The target is LolB from Sulfuriferula, an outer-membrane lipoprotein. The site lies mostly on its beta strands, where charged, small polar and hydrophobic side chains mix, and extends onto nearby loops and a short stretch of helix.

Target sequence: MMRWWLMLVASVLTGCASAPPRIAVPGLNQAVQERFELDGRMAVRYRNDSSSAAIHWRHRPEIDNLTLSTPLGQTLTALTRDADGVTLVDSEQKTHRAQNVADLTERLLGWQLPLENLAYWIVGHAAPDQTYQVQQDAEHGITRLTQAGWVVTYSRWQQVGGVNLPNKLTLVGRGVEVRLAIGDWKLAGLE

The binder is a 64-residue minibinder with three helices.

Starting sequence: MRRPRLTPEEKELYDDAAYFLAMARYGLDEDDIEFFARMIAQRRARRRRRRHSALYRLLYGRPQ

Predicted starting complex, target first:
Amino acid sequence: MMRWWLMLVASVLTGCASAPPRIAVPGLNQAVQERFELDGRMAVRYRNDSSSAAIHWRHRPEIDNLTLSTPLGQTLTALTRDADGVTLVDSEQKTHRAQNVADLTERLLGWQLPLENLAYWIVGHAAPDQTYQVQQDAEHGITRLTQAGWVVTYSRWQQVGGVNLPNKLTLVGRGVEVRLAIGDWKLAGLE
Amino acid sequence: MRRPRLTPEEKELYDDAAYFLAMARYGLDEDDIEFFARMIAQRRARRRRRRHSALYRLLYGRPQ
Repeated sequence: MMRWWLMLVASVLTGCASAPPRIAVPGLNQAVQERFELDGRMAVRYRNDSSSAAIHWRHRPEIDNLTLSTPLGQTLTALTRDADGVTLVDSEQKTHRAQNVADLTERLLGWQLPLENLAYWIVGHAAPDQTYQVQQDAEHGITRLTQAGWVVTYSRWQQVGGVNLPNKLTLVGRGVEVRLAIGDWKLAGLE
Repeated sequence: MRRPRLTPEEKELYDDAAYFLAMARYGLDEDDIEFFARMIAQRRARRRRRRHSALYRLLYGRPQ
């Protein structure tokens, strides 16, 4: 073995080890999907209870509409986030309000749903301006994202209009486990 | 077409079944099966104790 190979390897390793990673979360090779609509099934476990429901979520940067329903289409709850705050109508038709989703869910459920971060995580991206860790493999892309005290695990992906989006993921944090199976995606302006 | 007259417990069971089938579409692993088994066990324990969490009340209202 020639000594010049050792010098070349050392130079490459030294350079790579000293540079901060510039590779962001999943989607460095595709734009963040800031506008989407999805239908799927979800289950949530917290403490000694769990529930499942159909989920419909329409997301825009300035507005969120999220509906949980039965398989037969009966609405269980509906959440709206806009510039004025957050409103949730429960299954008894009672209205609950707060300044943000995290405050509302903490009051109603005892834990904070990070809806702003989830809007990035659900399309396979880390939320901006927060530290994160990501695991990837060549066959599946990103498999795990850790951010803001949550661990997001991606199990299945599909192509939607040339964009890679998750079909199956799990979120674990703050004593909560959320599991999602997304059956249908719609990207705004891409029909 | 008539809507079934289902109790909140029966609606919840249908929701759980629909969730499990949706997950199965993308492949089930041991973690999926364990999560579902725990979910069912928690519902049985909840029914026996007649206790309902804040999450249940949000989705199904106050128990009868």

All the structures here are models, and the binding effects are predicted from them, not measured. Each design mutates the binder and is compared with the running best, initially the starting sequence.

## Design 1

Q: What do R43E and R62M do?

A: Binder Arg43 hydrogen-bonds to the backbone of target Ser50. Binder Arg62 bonds through its backbone to target Glu92, near the like-charged Lys94. The design is predicted to bind far worse, and no reliable placement emerges. Glutamate cannot donate arginine's hydrogen bond, which may contribute.

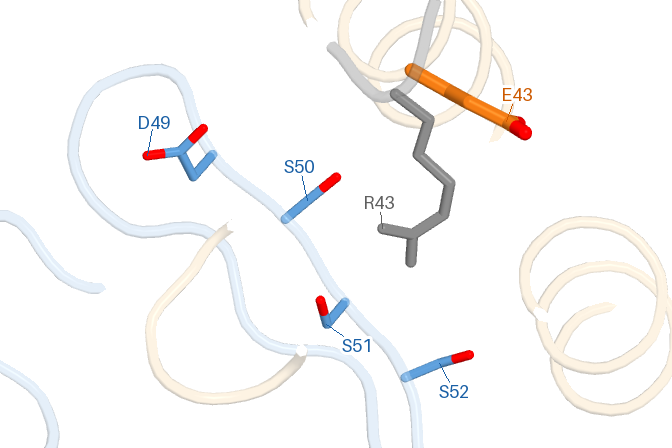
R43E beside target Asp49, Ser50, Ser51 and Ser52, with the old side chain gray, the new one orange and the target's residues blue. Here and below, any dashes link polar atoms that lie close in one sampled model; the description keeps to bonds found in a majority of the models.

## Design 2

Q: How do A18V, Y26F and L55D fare?

A: Binder Ala18 touches target Arg41 and Pro71. Binder Tyr26 lies against target Arg156 and Lys168 and hydrogen-bonds to the Ile182 backbone, while binder Leu55 meets target Val44, Ser51 and Leu109. Predicted binding is far weaker, with the binder's position uncertain. Losing a hydroxyl and putting charge into a greasy patch are both plausible costs.

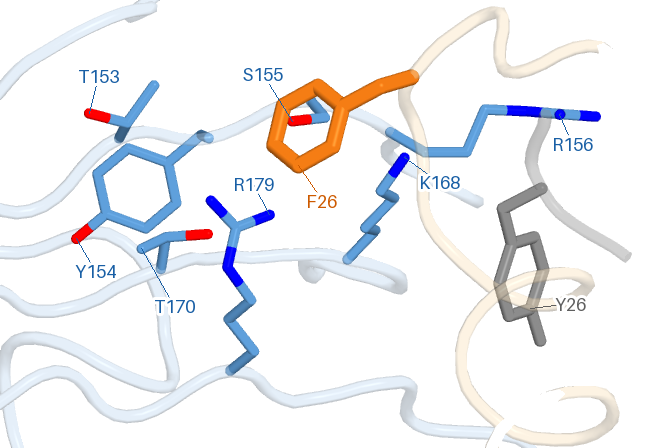
Y26F overlaid on the earlier pose, near target Arg156, Lys168 and Arg179.

## Design 3

Q: What happens with G27Y and F35W?

A: Binder Gly27, in a loop, bonds through its backbone to target Lys168. Binder Phe35 covers target Ala43, Arg45, Glu177 and Arg179. The pair is predicted to impair binding greatly and yields no dependable complex. Either larger side chain may crowd the interface.

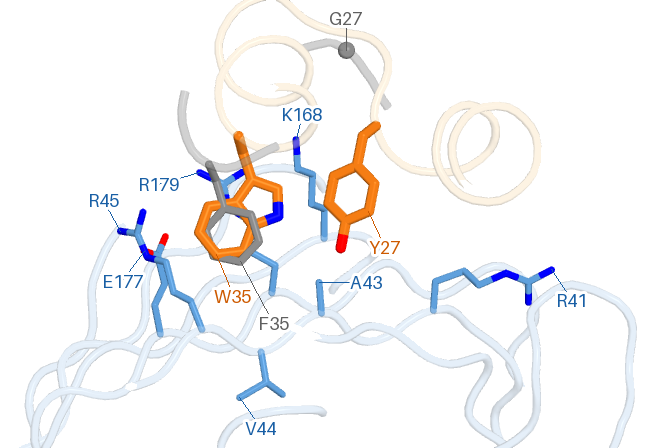
F35W and G27Y with target Ala43, Arg45, Lys168, Glu177 and Arg179.

## Design 4

Q: What about P4L, L28Q and Y60F?

A: In the binder's loops, Pro4 has no lasting contact and Leu28 grazes target Lys168. Tyr60, in binder helix 3, touches target Leu76 and bonds through its backbone to Ser91. This design is predicted to bind much more weakly, without a trustworthy pose. The contacts do not explain why.

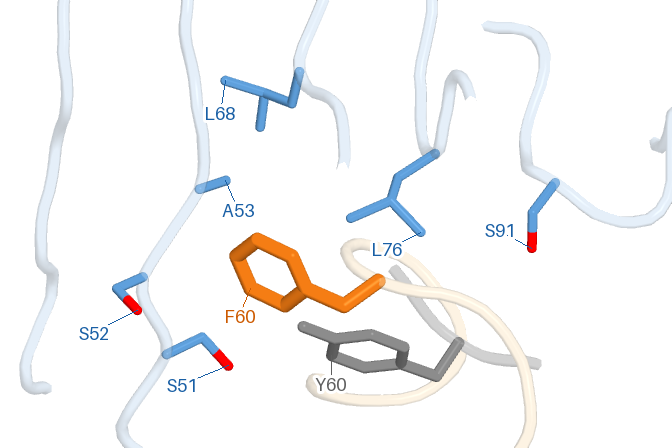
Y60F near target Leu68, Leu76 and Ser91.

## Design 5

Q: What do R25Q and L55A change?

A: Binder Arg25 only brushes target Gly183, while binder Leu55 rests against target Val44, Ser51 and Leu109. The design is predicted to bind better and becomes the running best.

Gln25 makes no consistent contact, Ala55 hardly reaches the target, and binder Leu58 gains a backbone hydrogen bond to target Thr77. Less positive charge may suit this arginine-rich surface, but the contacts offer no clear explanation.

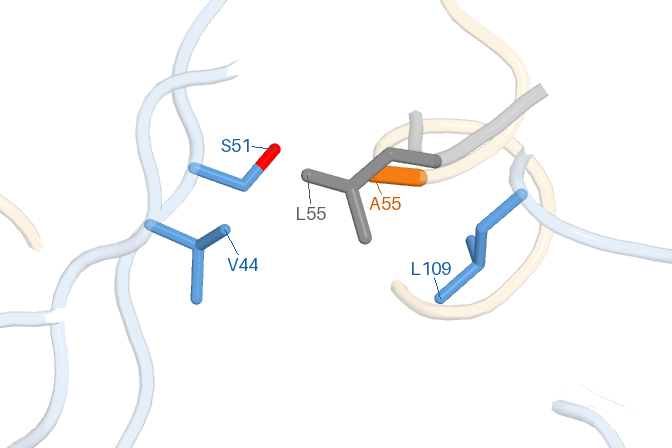
L55A with target Val44, Ser51 and Leu109.

## Design 6

Q: How does the binder respond to D15S, D31S and A55L?

A: Binder Asp15 bonds through its backbone to target Ser52 and touches Pro71. Binder Asp31 skims target Arg179, and binder Ala55 skims target Ser51 and Leu109. Predicted binding is much stronger, so all three mutations carry forward.

Ser15 adds hydrogen bonds to target Ser52 and the backbones of Ser52 and Ala53. Ser31 bonds to target Arg179, and the restored Leu55 regains its hydrophobic patch. Serine's short hydroxyl can both donate and accept, which probably suits a close approach to a strand, though the credit cannot be divided.

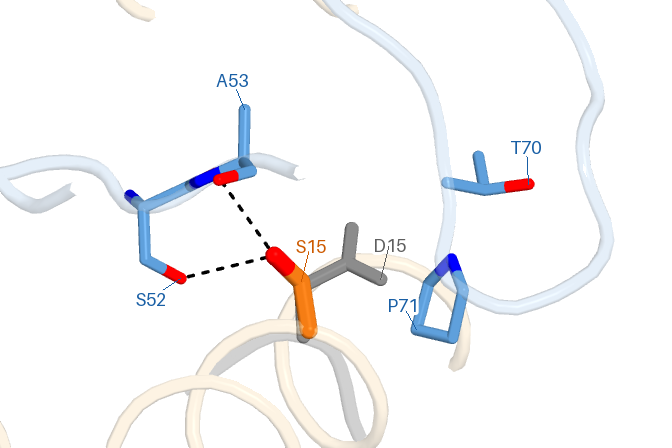
D15S with target Ser52, Ala53, Thr70 and Pro71.

## Design 7

Q: Where do Q42F and R50P lead?

A: Gln42, in binder helix 2, touches target Asn48 and Asp49 and hydrogen-bonds to Ser50. Binder Arg50 sits in a loop with no regular contact. The mutations are predicted to improve binding, making this the running best.

Phe42 lies against target Asn48 and Asp49 without the hydrogen bond, and binder Arg43 and Arg46 lose salt bridges to target Asp49. A broad ring may cover this edge well, or Pro50, still out of contact, may stiffen the binder's loop.

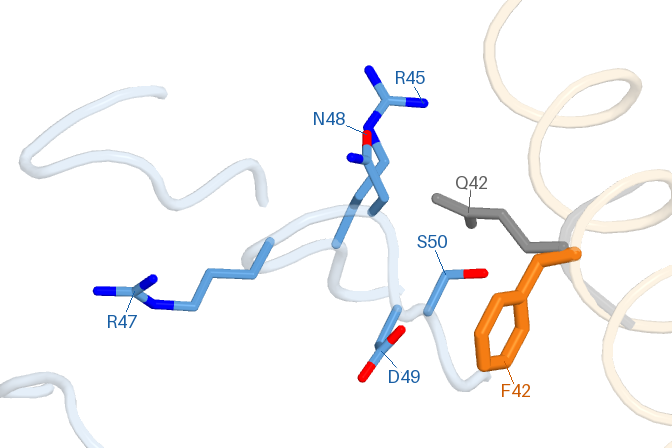
Q42F with target Arg45, Asn48, Asp49 and Ser50.

## Design 8

Q: What is the effect of L28G and F42Y?

A: Binder Leu28 grazes target Lys168, and binder Phe42 covers target Asn48 and Asp49. The design is predicted to bind worse. Tyr42 keeps those contacts and adds a hydrogen bond to target Asp49, so the interface gives no obvious reason. Gly28 may make the binder's loop too flexible.

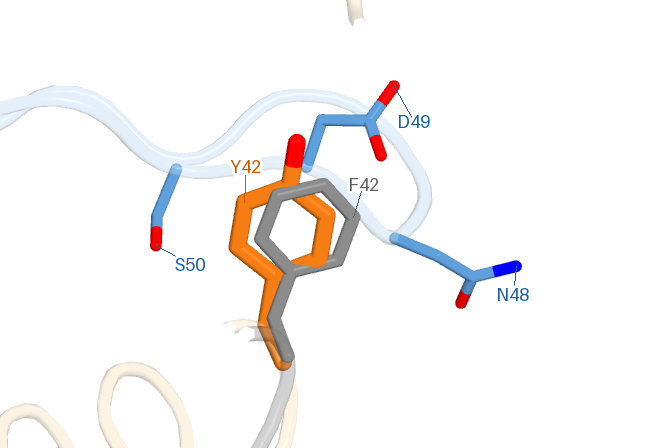
F42Y with target Asn48, Asp49 and Ser50.

## Design 9

Q: What if F42Y comes with R3E and Y19W?

A: Binder Arg3 brushes target Leu72, and binder Tyr19 spans target Arg41, Met42, Ala43, Ser52 and Arg179. Binder Phe42 sits against target Asn48 and Asp49. Predicted binding is about the same, and the running best stands.

Glu3 is out of contact, and Tyr42 also reaches target Ser50. Trp19 trades contact with target Ser52 for a hydrogen bond to the Arg179 backbone. Both aromatic swaps seem tolerable, though opposing effects could cancel.

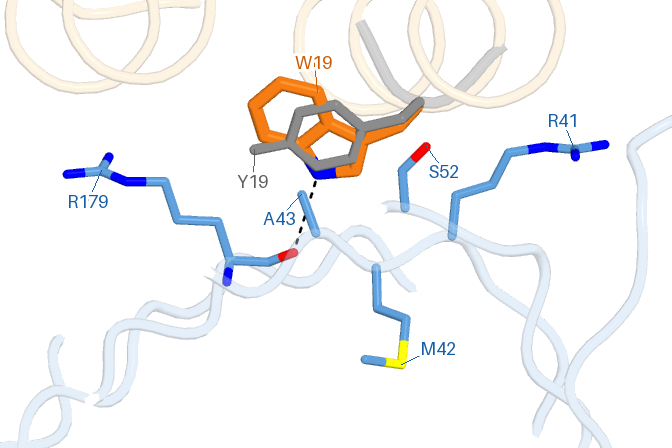
Y19W with target Arg41, Met42, Ala43, Ser52 and Arg179.

## Design 10

Q: How do A18D and F35V play out?

A: Binder Ala18 meets target Arg41 and Pro71, and binder Phe35 covers target Ala43, Arg45, Glu177 and Arg179. The design is predicted to bind far more weakly.

Asp18 forms a salt bridge with target Arg41, but Val35 reaches only target Arg179, and binder Ser15 loses its side-chain hydrogen bonds. The new charge pair probably cannot repay those losses.

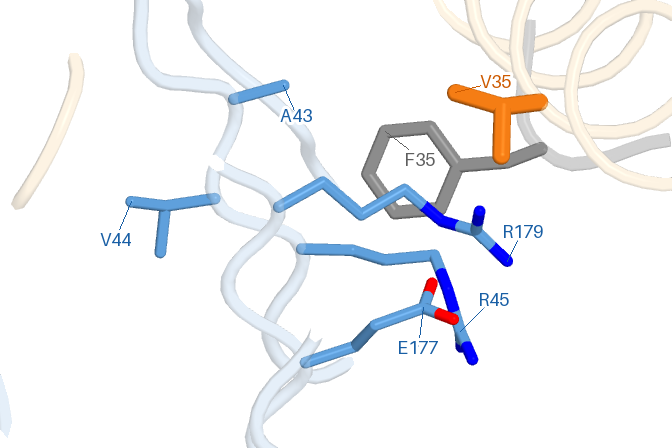
F35V with target Ala43, Arg45, Glu177 and Arg179.

## Design 11

Q: What comes of R43Y with L55A?

A: Binder Arg43 bonds to the backbone of target Ser50, and binder Leu55 contacts target Val44, Ser51 and Leu109. Predicted binding is much weaker, with no credible docking. Since Ala55 was accommodated in design 5, suspicion leans toward losing Arg43, although the surrounding sequence now differs.

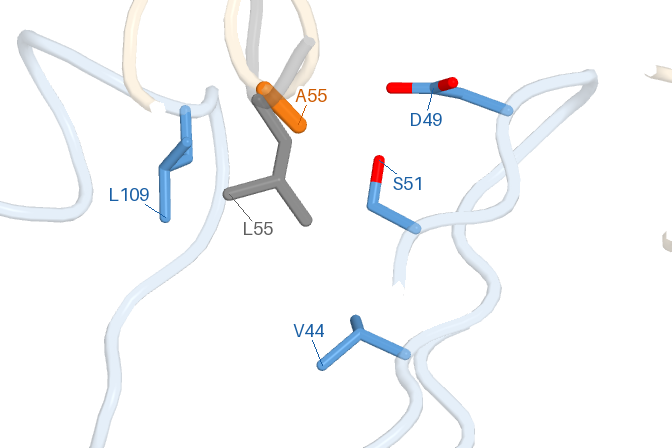
L55A with target Val44, Asp49, Ser51 and Leu109.

## Design 12

Q: What do E12L and F42N bring?

A: Binder Glu12 just reaches target Ser52, while binder Phe42 lies over target Asn48 and Asp49. The pair is predicted to impair binding. Leu12 finds no lasting partner, and Asn42 replaces the ring's contacts with a hydrogen bond to the backbone of target Asn48. Coverage may matter more here than a polar bond.

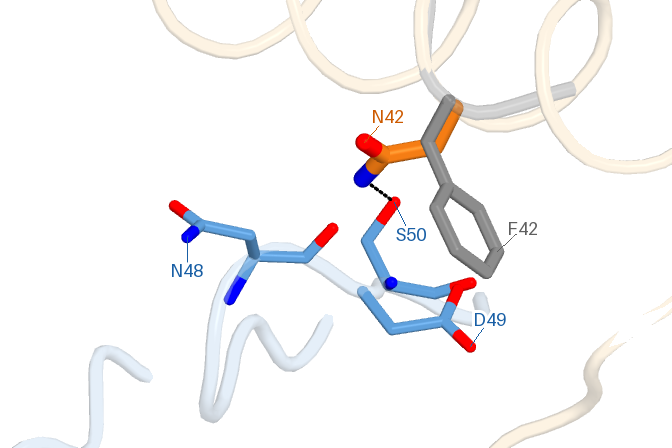
F42N with target Asn48, Asp49 and Ser50.

## Design 13

Q: How do R3H, F42V and L59I compare?

A: Binder Arg3 skims target Leu72, and binder Phe42 touches target Asn48 and Asp49. Binder Leu59 contacts target Leu68 and Leu76, with a backbone bond to Ser91. The design is predicted to bind more weakly.

His3 is out of contact, and Val42 touches only target Asp49. Ile59 still meets both target leucines, but it and binder Tyr60 lose their bonds to target Ser91. Branching next to the backbone may nudge helix 3 out of alignment.

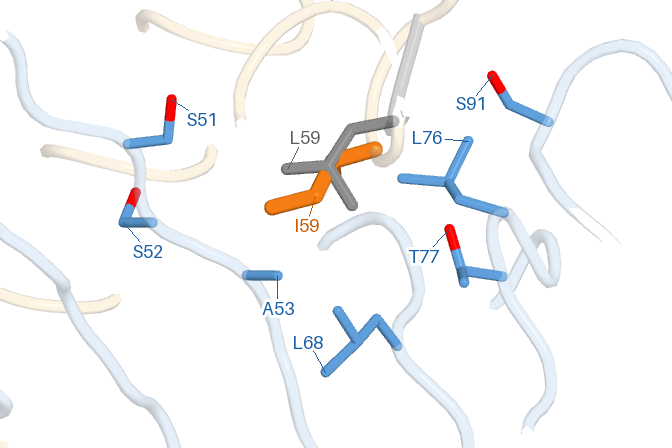
L59I with target Leu68, Leu76 and Ser91.

## Design 14

Q: What follows from Y19K and R43D?

A: Binder Tyr19 stretches across the target's strands between Arg41 and Arg179, and binder Arg43 bonds to the backbone of target Ser50. The design is predicted to bind far worse, and its placement is unreliable. Lysine would put positive charge between arginines, and aspartate cannot donate Arg43's bond, so either could be responsible.

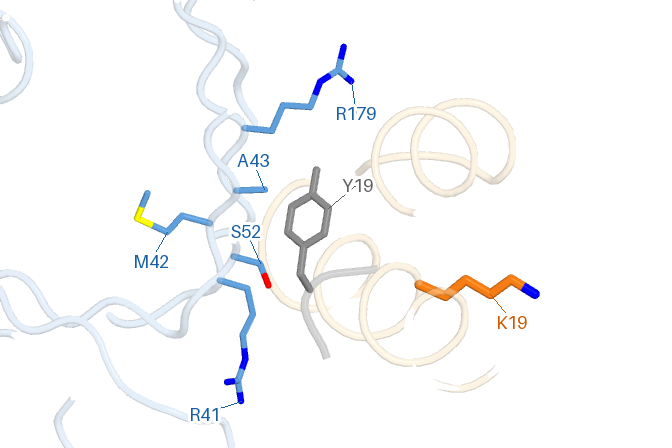
Y19K overlaid on the earlier pose, with target Arg41, Ala43, Ser52 and Arg179.

## Design 15

Q: What happens with D32N and F42Q?

A: Binder Asp32 forms salt bridges with target Lys168 and Arg179, and binder Phe42 covers target Asn48 and Asp49. Together the mutations are predicted to impair binding severely.

The binder shifts, and Asn32 only grazes target Arg179. Gln42 hydrogen-bonds to target Ser50 and the Arg47 backbone. Earlier running bests carried Gln42, so the lost negative charge is the likelier main cause.

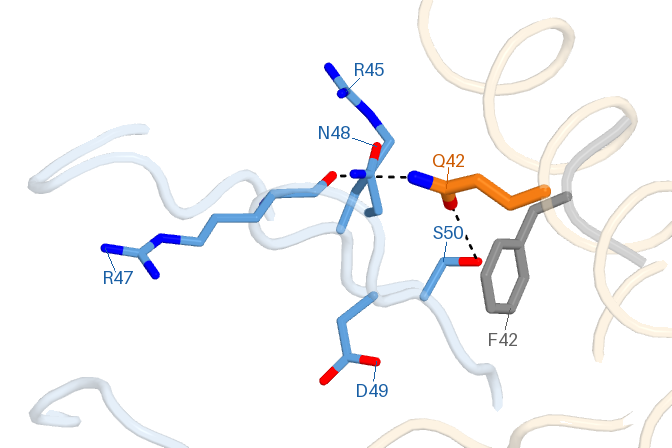
F42Q with target Arg45, Arg47, Asn48 and Ser50.

## Design 16

Q: How do A54V and L58F affect the interface?

A: In binder helix 3, Ala54 touches target Leu109, while Leu58 meets target Leu88 and Asp90 and bonds through its backbone to Ser91. Predicted binding is weaker.

Val54 adds a backbone bond to target Asp49. Phe58 reaches target Thr77, Leu88, Leu108 and Leu109 but gives up Ser91, and binder Leu55 loses target Leu109. The extra bulk may displace the helix.

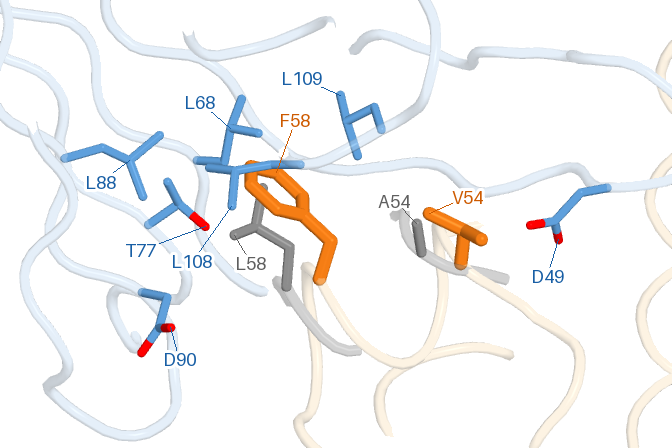
L58F and A54V with target Asp49, Thr77, Leu88, Leu108 and Leu109.

## Design 17

Q: What do A22L and Y60I do?

A: Binder Ala22 sits against target Arg41. Binder Tyr60 touches target Leu76 and makes a backbone bond to Ser91. The design is predicted to bind much worse.

Leu22 spreads onto target Gly40, Ala181 and Gly183, while Ile60 keeps only faint contact. Binder Lys11 and Ala18 also lose partners, suggesting that leucine may lift helix 1, though weaker anchoring at position 60 could matter as much.

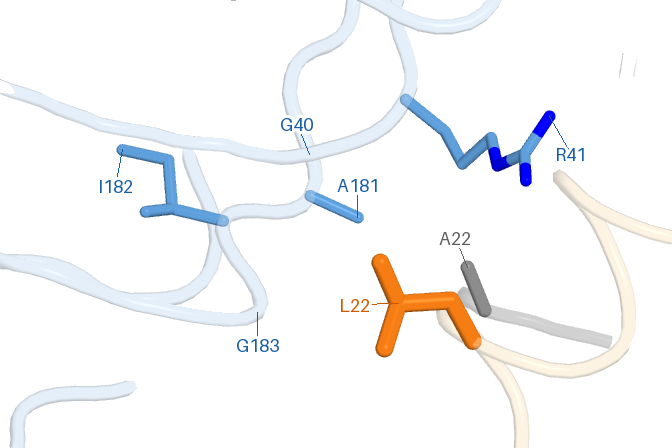
A22L with target Gly40, Arg41, Ala181 and Gly183.

## Design 18

Q: How do R38F, R51H and L59F fare?

A: Binder Arg38 lies against the like-charged target Arg45, and binder Arg51 has no regular contact. Binder Leu59 meets target Leu68, Leu76 and Ser91. The mutations are predicted to impair binding.

Phe38 removes the charge repulsion and extends to target Asn48, Asp49 and Ser50, while His51 stays clear. Phe59 leaves target Leu76 and Ser91 for Met42, Ser51, Ser52 and Ala53. Binder Ser15 loses hydrogen bonds to target Ser52, so the ring may be intruding there.

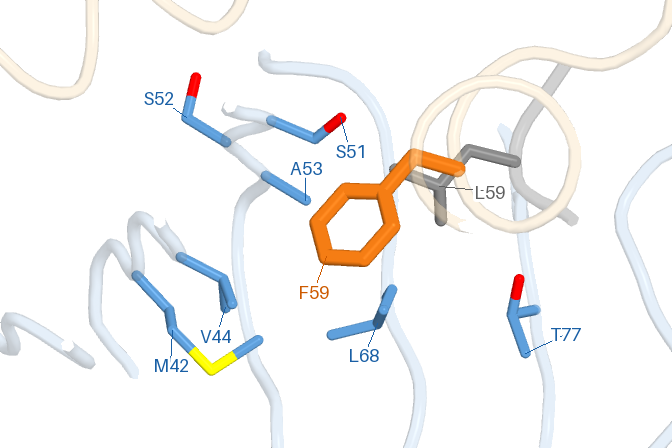
L59F with target Met42, Ser51, Ser52, Ala53 and Leu68.

## The best design

Design 7 is the best overall. It differs from the start by D15S, R25Q, D31S, Q42F and R50P, and is predicted to bind far more tightly, with a confidently modelled interface.

Final sequence: MRRPRLTPEEKELYSDAAYFLAMAQYGLDESDIEFFARMIAFRRARRRRPRHSALYRLLYGRPQ

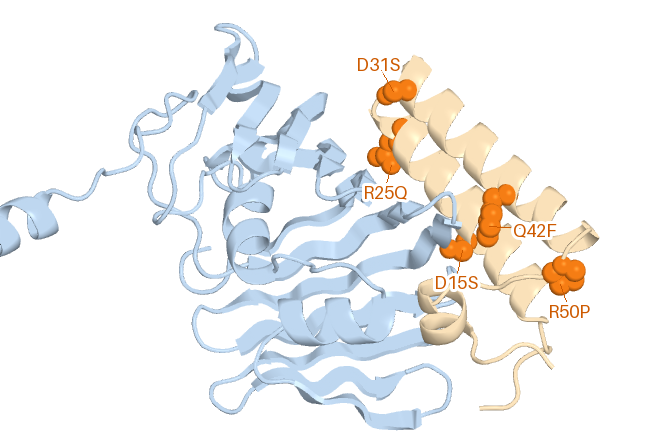
The final complex, with the target pale blue, the binder pale orange and the side chains that differ from the start as orange spheres.

## What this target wants

Mutations always came in groups, so these preferences are inferences. In binder helix 1, the predictions favor serine at 15 for hydrogen bonding to target Ser52 and Ala53, small residues at 18 and 22 against target Arg41, and a large aromatic at 19. Binder Tyr26 and Gly27 hold the region around target Lys168.

In binder helix 2, they favor serine at 31 and a negative charge at 32, facing target Arg179 and Lys168. Phenylalanine suits 35, an aromatic ring suits 42, and arginine at 43 bonds to the backbone of target Ser50.

In binder helix 3, leucines at 55, 58 and 59 fit the target's hydrophobic residues, and with Tyr60 they appear to position the backbone against target Ser91.

The predictions argue against neutralizing binder Asp32, replacing Arg43, resizing Phe35 or adding bulk where the helices already sit close. A new salt bridge or a wider contact tends not to pay when the existing hydrogen bonds to target Ser52 or Ser91 are lost along the way.